Student: The target is a YdhG-like domain-containing protein from Acetobacterium bakii, possibly just one domain of it, and the binder is a 64-residue minibinder.

Target sequence: MDKKAIKFESIDEYINQFPNEIQEKLTQLRETIQSAAPQAQEKISYQMPTFYFHGNLVHFAAYKNHIGFYPTPAGIEKFHKQLTAYKHAKGSIQFPMDEPLPLDLIAEMVRARIVENERKASYKKNKE

Starting binder: GAARSRRAEEILYLLLQTAEDDDDDDVEYVVFNYLLDAARDGEISSREAREIFRLFIRYRRRRR

Predicted starting complex, target first:
């Protein structure tokens, strides 16, 4: 007897739950992040796809009408001019499900997150 | 307060079940923004999002 998955163990499992067109969009997003952060590890945190590199890097999730992208408050603030076309808050951006993803912007945000996580890791090491 | 919807109860349950990664300084912002997005999409109300966040924070801090 198959139980409905309540807990996902991989990004593949997360993506597989959706219709094909949403899977394609999530796969585009995943591959863009992988290319921007080739050293990051994939995991699931709080039932969301997560990329990890010296700490959580970015998360994303699919909702009824949008994809939520969570690059941290600092990542949002740094790119606020490029995000005027999207609904966003301190730590989240909504990409409409019926529009193409801004893949180049997403890659820039991920790369900025890498730099920030490396800087924080270096700072913690020097304080010890 | 107001009774939570079935969707809100499901989200709370999953968040509490998976709150095992508690060493990351950014966990609370991630959960906050996840709930905010769910409210913006209409899956839960803004009131429910705030209540779930408070319960999550209380739960997490009791473990620390």
């Amino acid at each position: 007897m198959d139980k409905k998955a309540i807990k996902f163990e991989s990004i593949d499992e997360y993506i597989n739950q959706f219709p094909n067109e949403i899977q394609e969009k999530l796969t585009q997003l995943r591959e863009t992040i992988q290319s921007a952060a080739p050293q990051a590890q994939e995991k699931i945190s709080y039932q969301m796809p997560t990329f990890y590199f010296h700490g959580n890097l970015v998360h994303f999730a699919a909702y009824k009408n949008h994809i939520g992208f969570y690059p941290t408050p600092a990542g949002i603030e740094k790119f606020h001019k490029q995000l005027t076309a999207y609904k966003h808050a301190k730590g989240s951006i909504q990409f409409p499900m019926d529009e193409p993803l801004p893949l180049d912007l997403i890659a820039e945000m991920v790369r900025a997150r890498i730099v920030e996580n490396e800087r924080k890791a270096s700072y913690k090491k020097n304080k010890e | 307060g107001a009774a939570r919807s079935r969707r809100a109860e499901e989200i709370l349950y999953l968040l509490l079940q998976t709150a095992e990664d508690d060493d990351d300084d950014d966990v609370e912002y991630v959960v906050f923004n996840y709930l905010l997005d769910a409210a913006r999409d209409g899956e839960i109300s803004s009131r429910e999002a705030r209540e779930i966040f408070r319960l999550f924070i209380r739960y997490r801090r009791r473990r620390r």

What is the site like?

Tutor: It spans the target's N-terminal loop, a stretch around Y46, strands bearing H66 and Y70, and a loop around K90, with lysine-bearing helix nearby. Every structure and binding effect here is a prediction, since none of these binders has been made or measured.

Student: Each variant is compared with the template, the best design so far. What about L14→M in the binder's first helix, with D21→E in the following loop?

Tutor: The starting binder has no reliable placement on the target, so neither old residue has a known partner. Predicted affinity is essentially unchanged. The placement stays uncertain, and neither edit is kept.

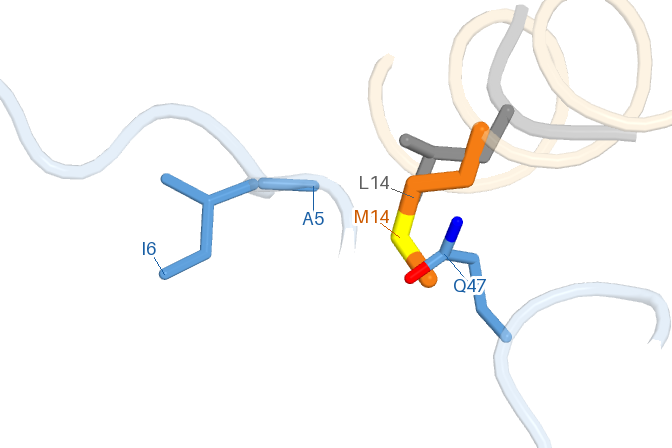
L14→M near target A5, I6 and Q47, with the old side chain gray, the new one orange and the target's residues blue. Each close-up shows one of several predicted models, with close polar atoms joined by dashes; some don't hold up in repeat predictions, and the text doesn't count them.

Student: And T18→S, in the first helix, where the threonine's contacts are equally uncertain?

Tutor: Predicted affinity rises, and this becomes the template. The binder now settles into a defined position, with S18 lying against target Y46 and hydrogen bonding to its backbone. Serine keeps threonine's hydroxyl but lacks its methyl, which may let it approach more closely.

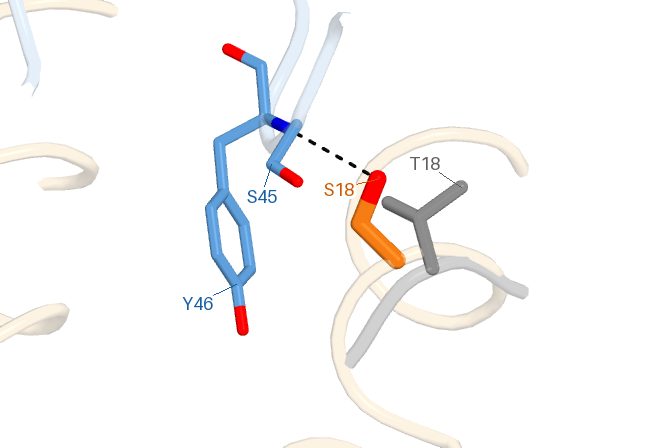
T18→S near target S45 and Y46, with the old binder laid onto the new pose.

Student: Binder L14 now rests against target I6, K7 and Q47. What does L14→Y do?

Tutor: It is predicted to be harmless, but no help, so leucine stays. Tyrosine meets the same residues, while binder D24 loses a hydrogen bond to target N56. The ring seems to fit without adding anything.

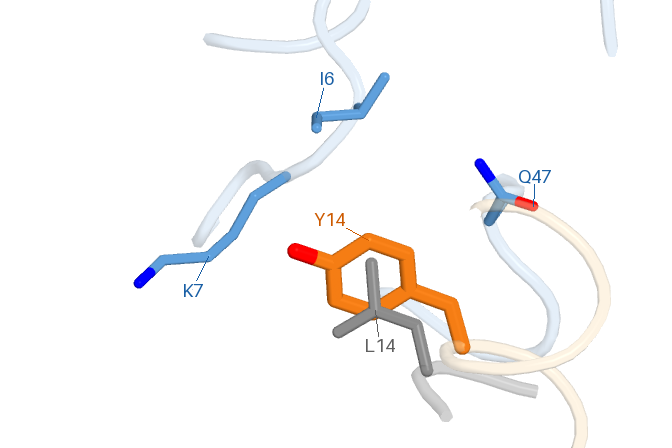
L14→Y beside target I6, K7 and Q47.

Student: In the second helix, binder N33 leans on target Y70. How does N33→E fare?

Tutor: Predicted binding is stronger, and the edit is carried forward. E33 contacts target Y63 and Y70 and hydrogen bonds to H66 and Y70. Glutamate is longer and its carboxylate is a good acceptor, so it probably reaches donors that asparagine misses.

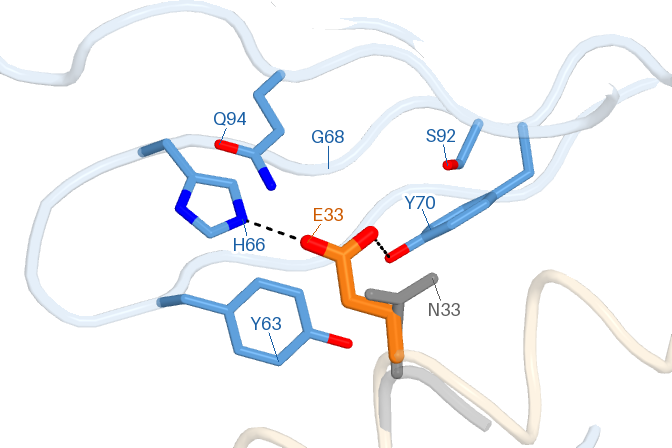
N33→E among target Y63, H66, Y70 and S92.

Student: What about D26→E, where the aspartate in that helix touches target T72 and P73?

Tutor: Predicted affinity holds level, and D26 remains. Glutamate keeps the contact with P73 but not T72, so here the extra length apparently finds no new partner.

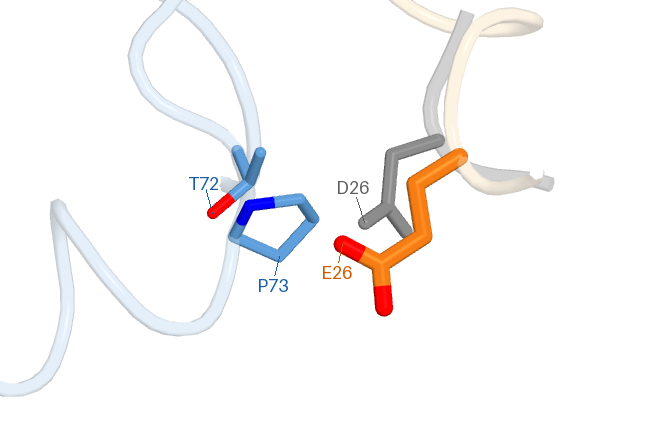
D26→E beside target T72 and P73.

Student: And L14→W, replacing the leucine that lies on target I6, K7 and Q47?

Tutor: Predicted affinity falls sharply, so the template stands. Tryptophan keeps those neighbors and adds a hydrogen bond to the backbone of target K4, but the binder shifts. Since tyrosine is tolerated, the larger double ring may exceed the available room.

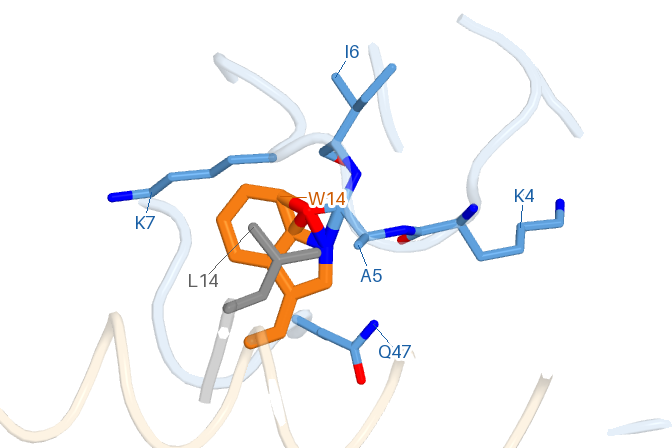
L14→W beside target K4, I6, K7 and Q47.

Student: Take A38→L in the second helix with E43→Q in the loop after it. The alanine has no consistent partner, and the glutamate grazes target K3.

Tutor: The predicted effect is positive, and both edits join the template. L38 only brushes target Y63, and Q43 brushes K4 and Y63. The binder repositions, however: its Y29 gains a hydrogen bond to target K90, and its E33 leaves Y63 and bonds to S92. That rearrangement may matter more than the light new contacts, and neither edit can be credited alone.

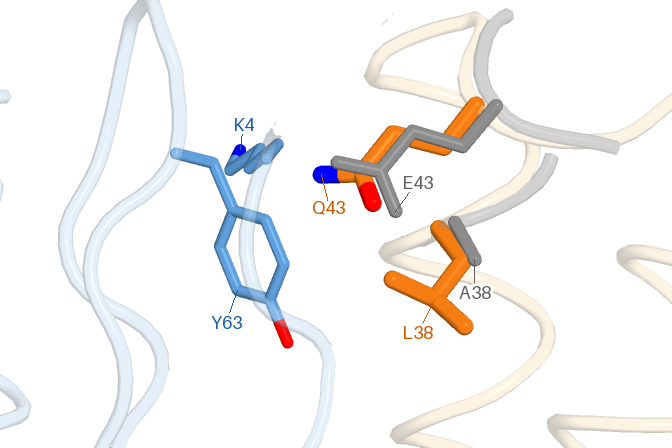
E43→Q and A38→L near target K4 and Y63, with the old binder laid onto the new pose.

Student: Binder E33 now sits against target Y70 and S92, hydrogen bonding to the serine. What happens with E33→K?

Tutor: Predicted binding is weaker, and glutamate stays. Lysine touches target Y70, A89 and S92 but loses the hydrogen bond. It cannot accept one as a carboxylate does, and its positive charge may be unwelcome near target K90.

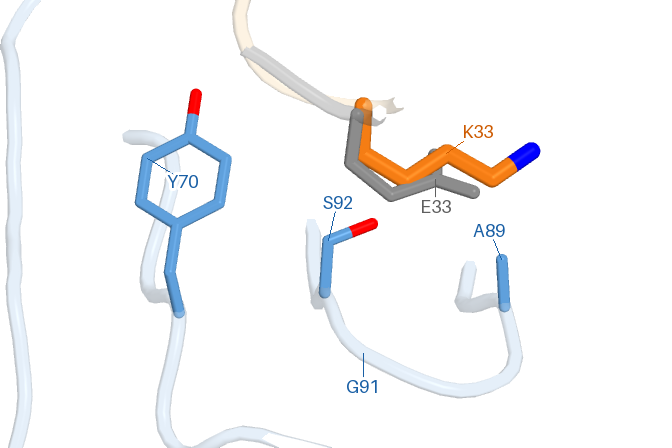
E33→K among target Y70, A89, G91 and S92.

Student: How about E10→S with Y34→F? E10, in the first helix, touches target I6. Y34, in the second, lies on target M48 and hydrogen bonds to Q47.

Tutor: Predicted affinity is higher, so both are adopted. S10 nestles against target K4 and A5 and bonds to the A5 backbone. F34, lacking the hydroxyl, simply rests on Q47 and M48. Binder E33 also gains hydrogen bonds to the backbone of target K90, G91 and S92, a loop that plausibly cradles its carboxylate. The share of each edit is unknown.

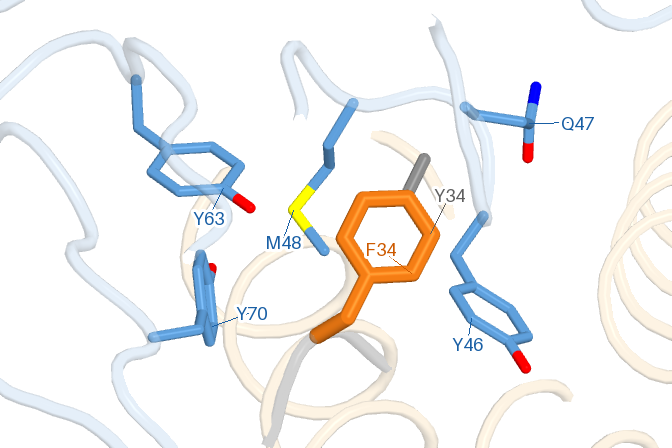
Y34→F near target Y46, Q47 and M48.

Student: What of L14→Y with D37→M? The leucine contacts target A5, K7 and Q47. D37, in the second helix, lies against target Y63 and hydrogen bonds to H66 and Y70.

Tutor: Predicted affinity is much lower, and neither is kept. Y14 loses touch with A5, while M37 contacts Y63 and H66 without the hydrogen bonds. Tyrosine was tolerated on an earlier template, so suspicion falls on methionine, though this pair cannot prove it.

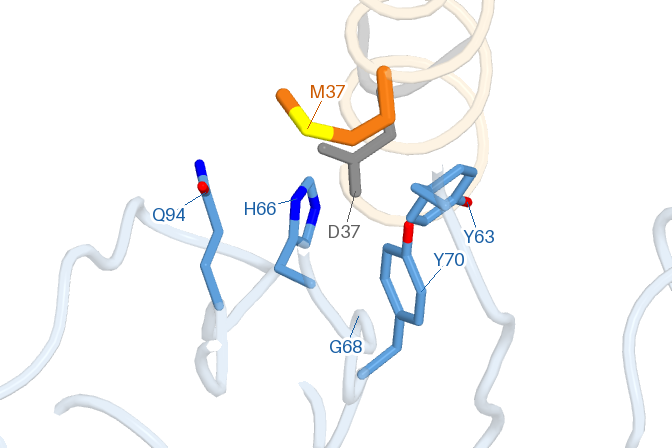
D37→M among target Y63, H66 and Y70.

Student: Suppose D37→M, at that same spot, comes with Y59→F, a third-helix position with no regular target contact.

Tutor: The pair is predicted to be very harmful and is dropped. Binder F59 still has no steady partner, and M37 again lacks the bonds to target H66 and Y70. Binder S10 also comes away from target K4 and A5. The shared edit is the likelier cause.

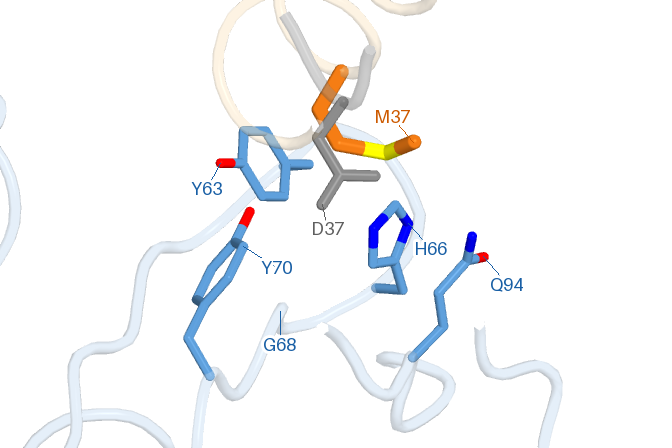
D37→M near target H66, Y70 and Q94.

Student: And D26→E with V31→I? These second-helix residues touch target P73 and Y46, respectively.

Tutor: Predicted binding is about the same, so the template is unchanged. Each new residue keeps its predecessor's partner, as suits such similar side chains. Binder D24 loses its salt bridge to target K120, with no evident net cost.

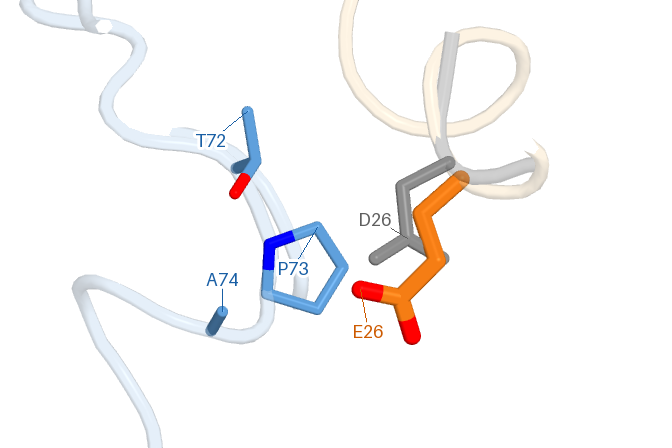
D26→E beside target T72, P73 and A74.

Student: What about I11→R with D23→E? I11, in the first helix, skims target A5 and Q47, and loop residue D23 forms a salt bridge with target K124.

Tutor: The predicted effect is neutral, and neither is retained. E23 preserves the salt bridge. R11 contacts target I6 and hydrogen bonds to Q47, but binder S10 loses its hold on K4 and A5, so gains and losses may cancel.

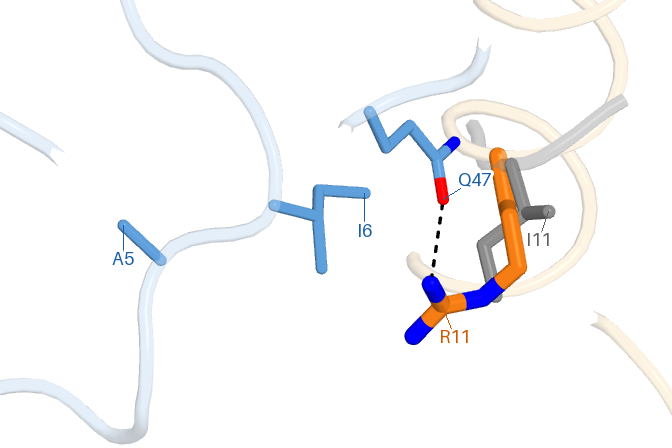
I11→R near target A5, I6 and Q47.

Student: Consider R6→K with R40→I. Binder R6, in the first helix, touches target K4 and bonds through its backbone to D2. R40, in the second, lies on target Q94.

Tutor: Predicted affinity scarcely moves, and both arginines stay. Binder K6 keeps the backbone bond and now leans on D2, while I40 has only glancing contact with target H66 and Q94. Neither arginine side chain appears essential.

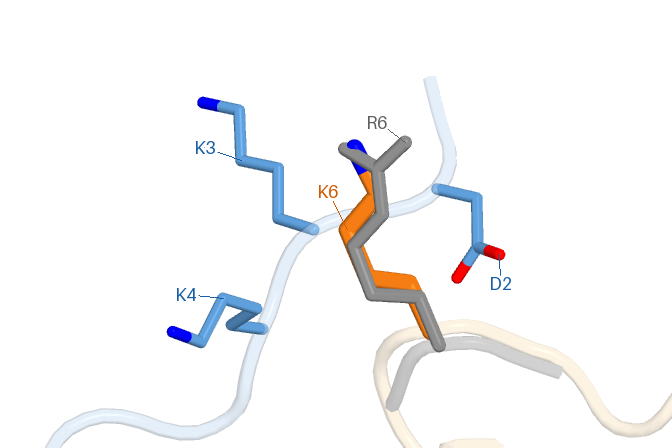
R6→K beside target D2, K3 and K4.

Student: And R6→Y at that position, with F34→M, where the phenylalanine rests on target Q47 and M48?

Tutor: Together they are predicted to be harmless, without earning a place in the template. Y6 loses the bond to target D2 and just grazes K3. M34 touches M48 and Y70, suggesting that a flexible nonpolar side chain can stand in for the ring.

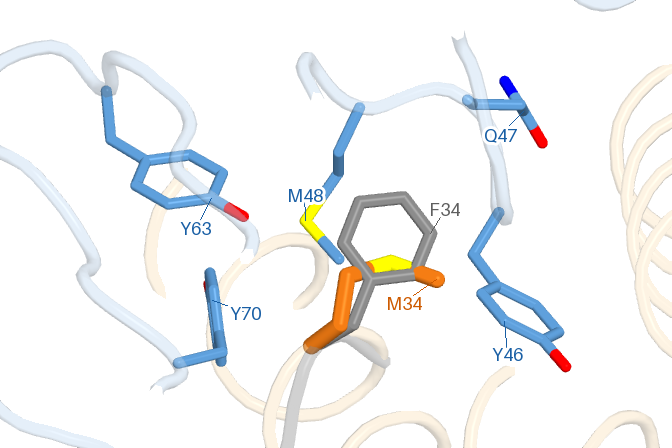
F34→M near target Q47, M48 and Y70.

Student: What does D37→M do alone, replacing the aspartate bonded to target H66 and Y70?

Tutor: Predicted affinity falls steeply, so D37 stays. Methionine touches target Y63 and H66 but forms neither hydrogen bond, and binder S10 again loses its contacts. This edit is therefore enough to do the damage. The likely reason is that the histidine and tyrosine need a polar partner, which a greasy chain cannot supply.

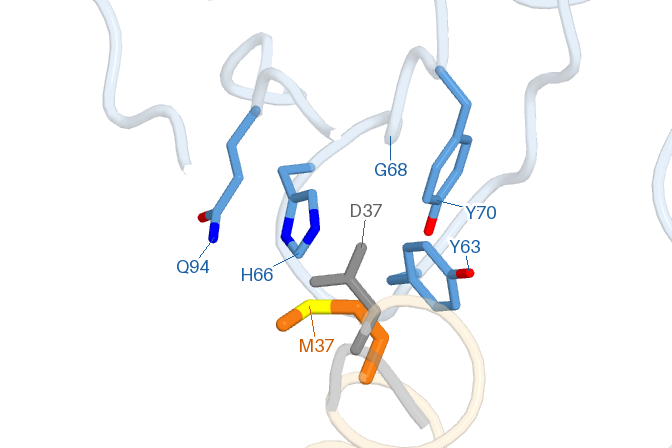
D37→M beside target Y63, H66 and Y70.

Student: How about D37→W there, with L15→V, where the first-helix leucine lies on target Y46?

Tutor: Predicted binding is far weaker, and both are discarded. V15 still meets Y46. W37 touches target Y63 and H66 but, like methionine, lacks the aspartate's hydrogen bonds. That probably explains the loss, although a contribution from valine cannot be excluded.

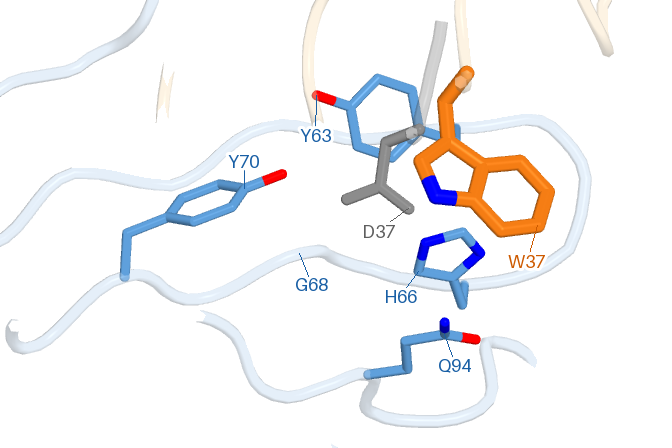
D37→W among target Y63, H66 and Y70.

Student: And V31→I by itself, at the valine touching target Y46?

Tutor: Predicted affinity is much as before, and valine remains. Isoleucine sits on the same tyrosine, while small contacts come and go elsewhere. There seems to be room for the extra carbon but no reward.

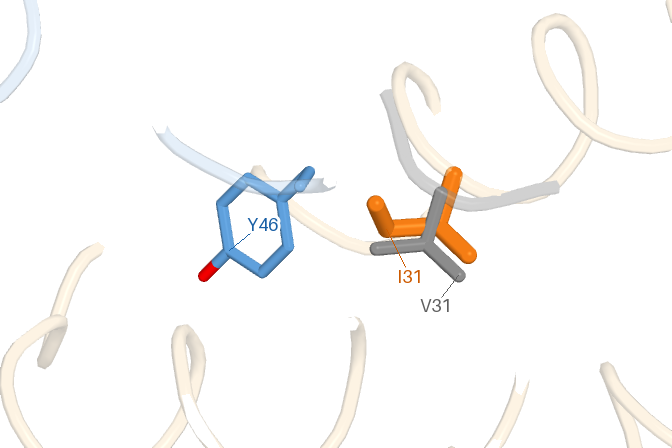
V31→I beside target Y46.

Student: What about Q17→N with R40→G? The first-helix glutamine brushes target K7, and the arginine rests on target Q94.

Tutor: The predicted effect is negligible, so the template stands. Neither new residue holds a target contact, while binder D37 gains a hydrogen bond to Q94. The original contacts seem dispensable, or that new bond compensates.

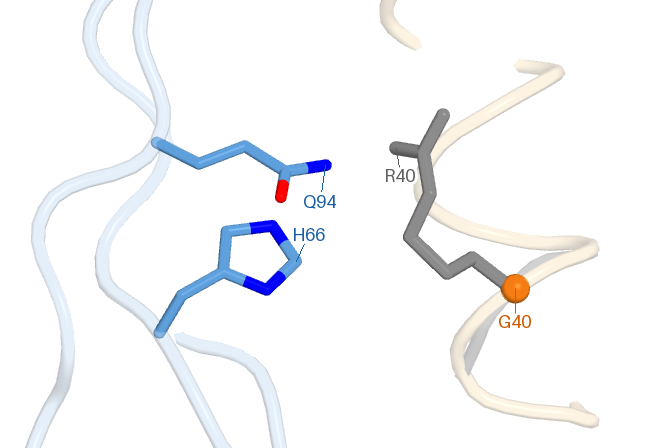
R40→G near target H66 and Q94.

Student: Which design is best overall?

Tutor: The one carrying E10→S, T18→S, N33→E, Y34→F, A38→L and E43→Q. Its predicted binding is far stronger than the starting binder's, and its interface is modelled with confidence.

Its sequence: GAARSRRAESILYLLLQSAEDDDDDDVEYVVFEFLLDLARDGQISSREAREIFRLFIRYRRRRR

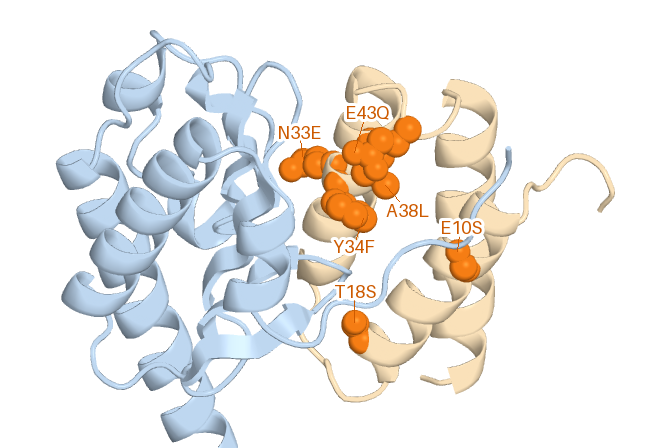
The whole final complex, with the target pale blue, the binder pale orange and the side chains that differ from the start as orange spheres.

Student: So what does this target want from a binder?

Tutor: The predictions most clearly favor acidic side chains on the second helix: aspartate at binder position 37, bonding to target H66 and Y70, and glutamate at 33, bonding to the K90–S92 loop. On the first helix they favor serine at 18, against the backbone of target Y46. Serine at 10 and phenylalanine at 34 help as a pair, as do leucine at 38 and glutamine at 43.

Nonpolar binder residues at 15, 27 and 31 gather around target Y46, and those at 14 and 34 flank Q47. Binder D23, D24 and D41 pair with target K124, K120 and K64, though the K120 bridge seems expendable. Binder positions 6, 17, 26 and 40 look forgiving.

The predictions argue against methionine, and probably tryptophan, at binder position 37, lysine at 33 and tryptophan at 14. On this surface they favor well-placed hydrogen bond partners over added bulk.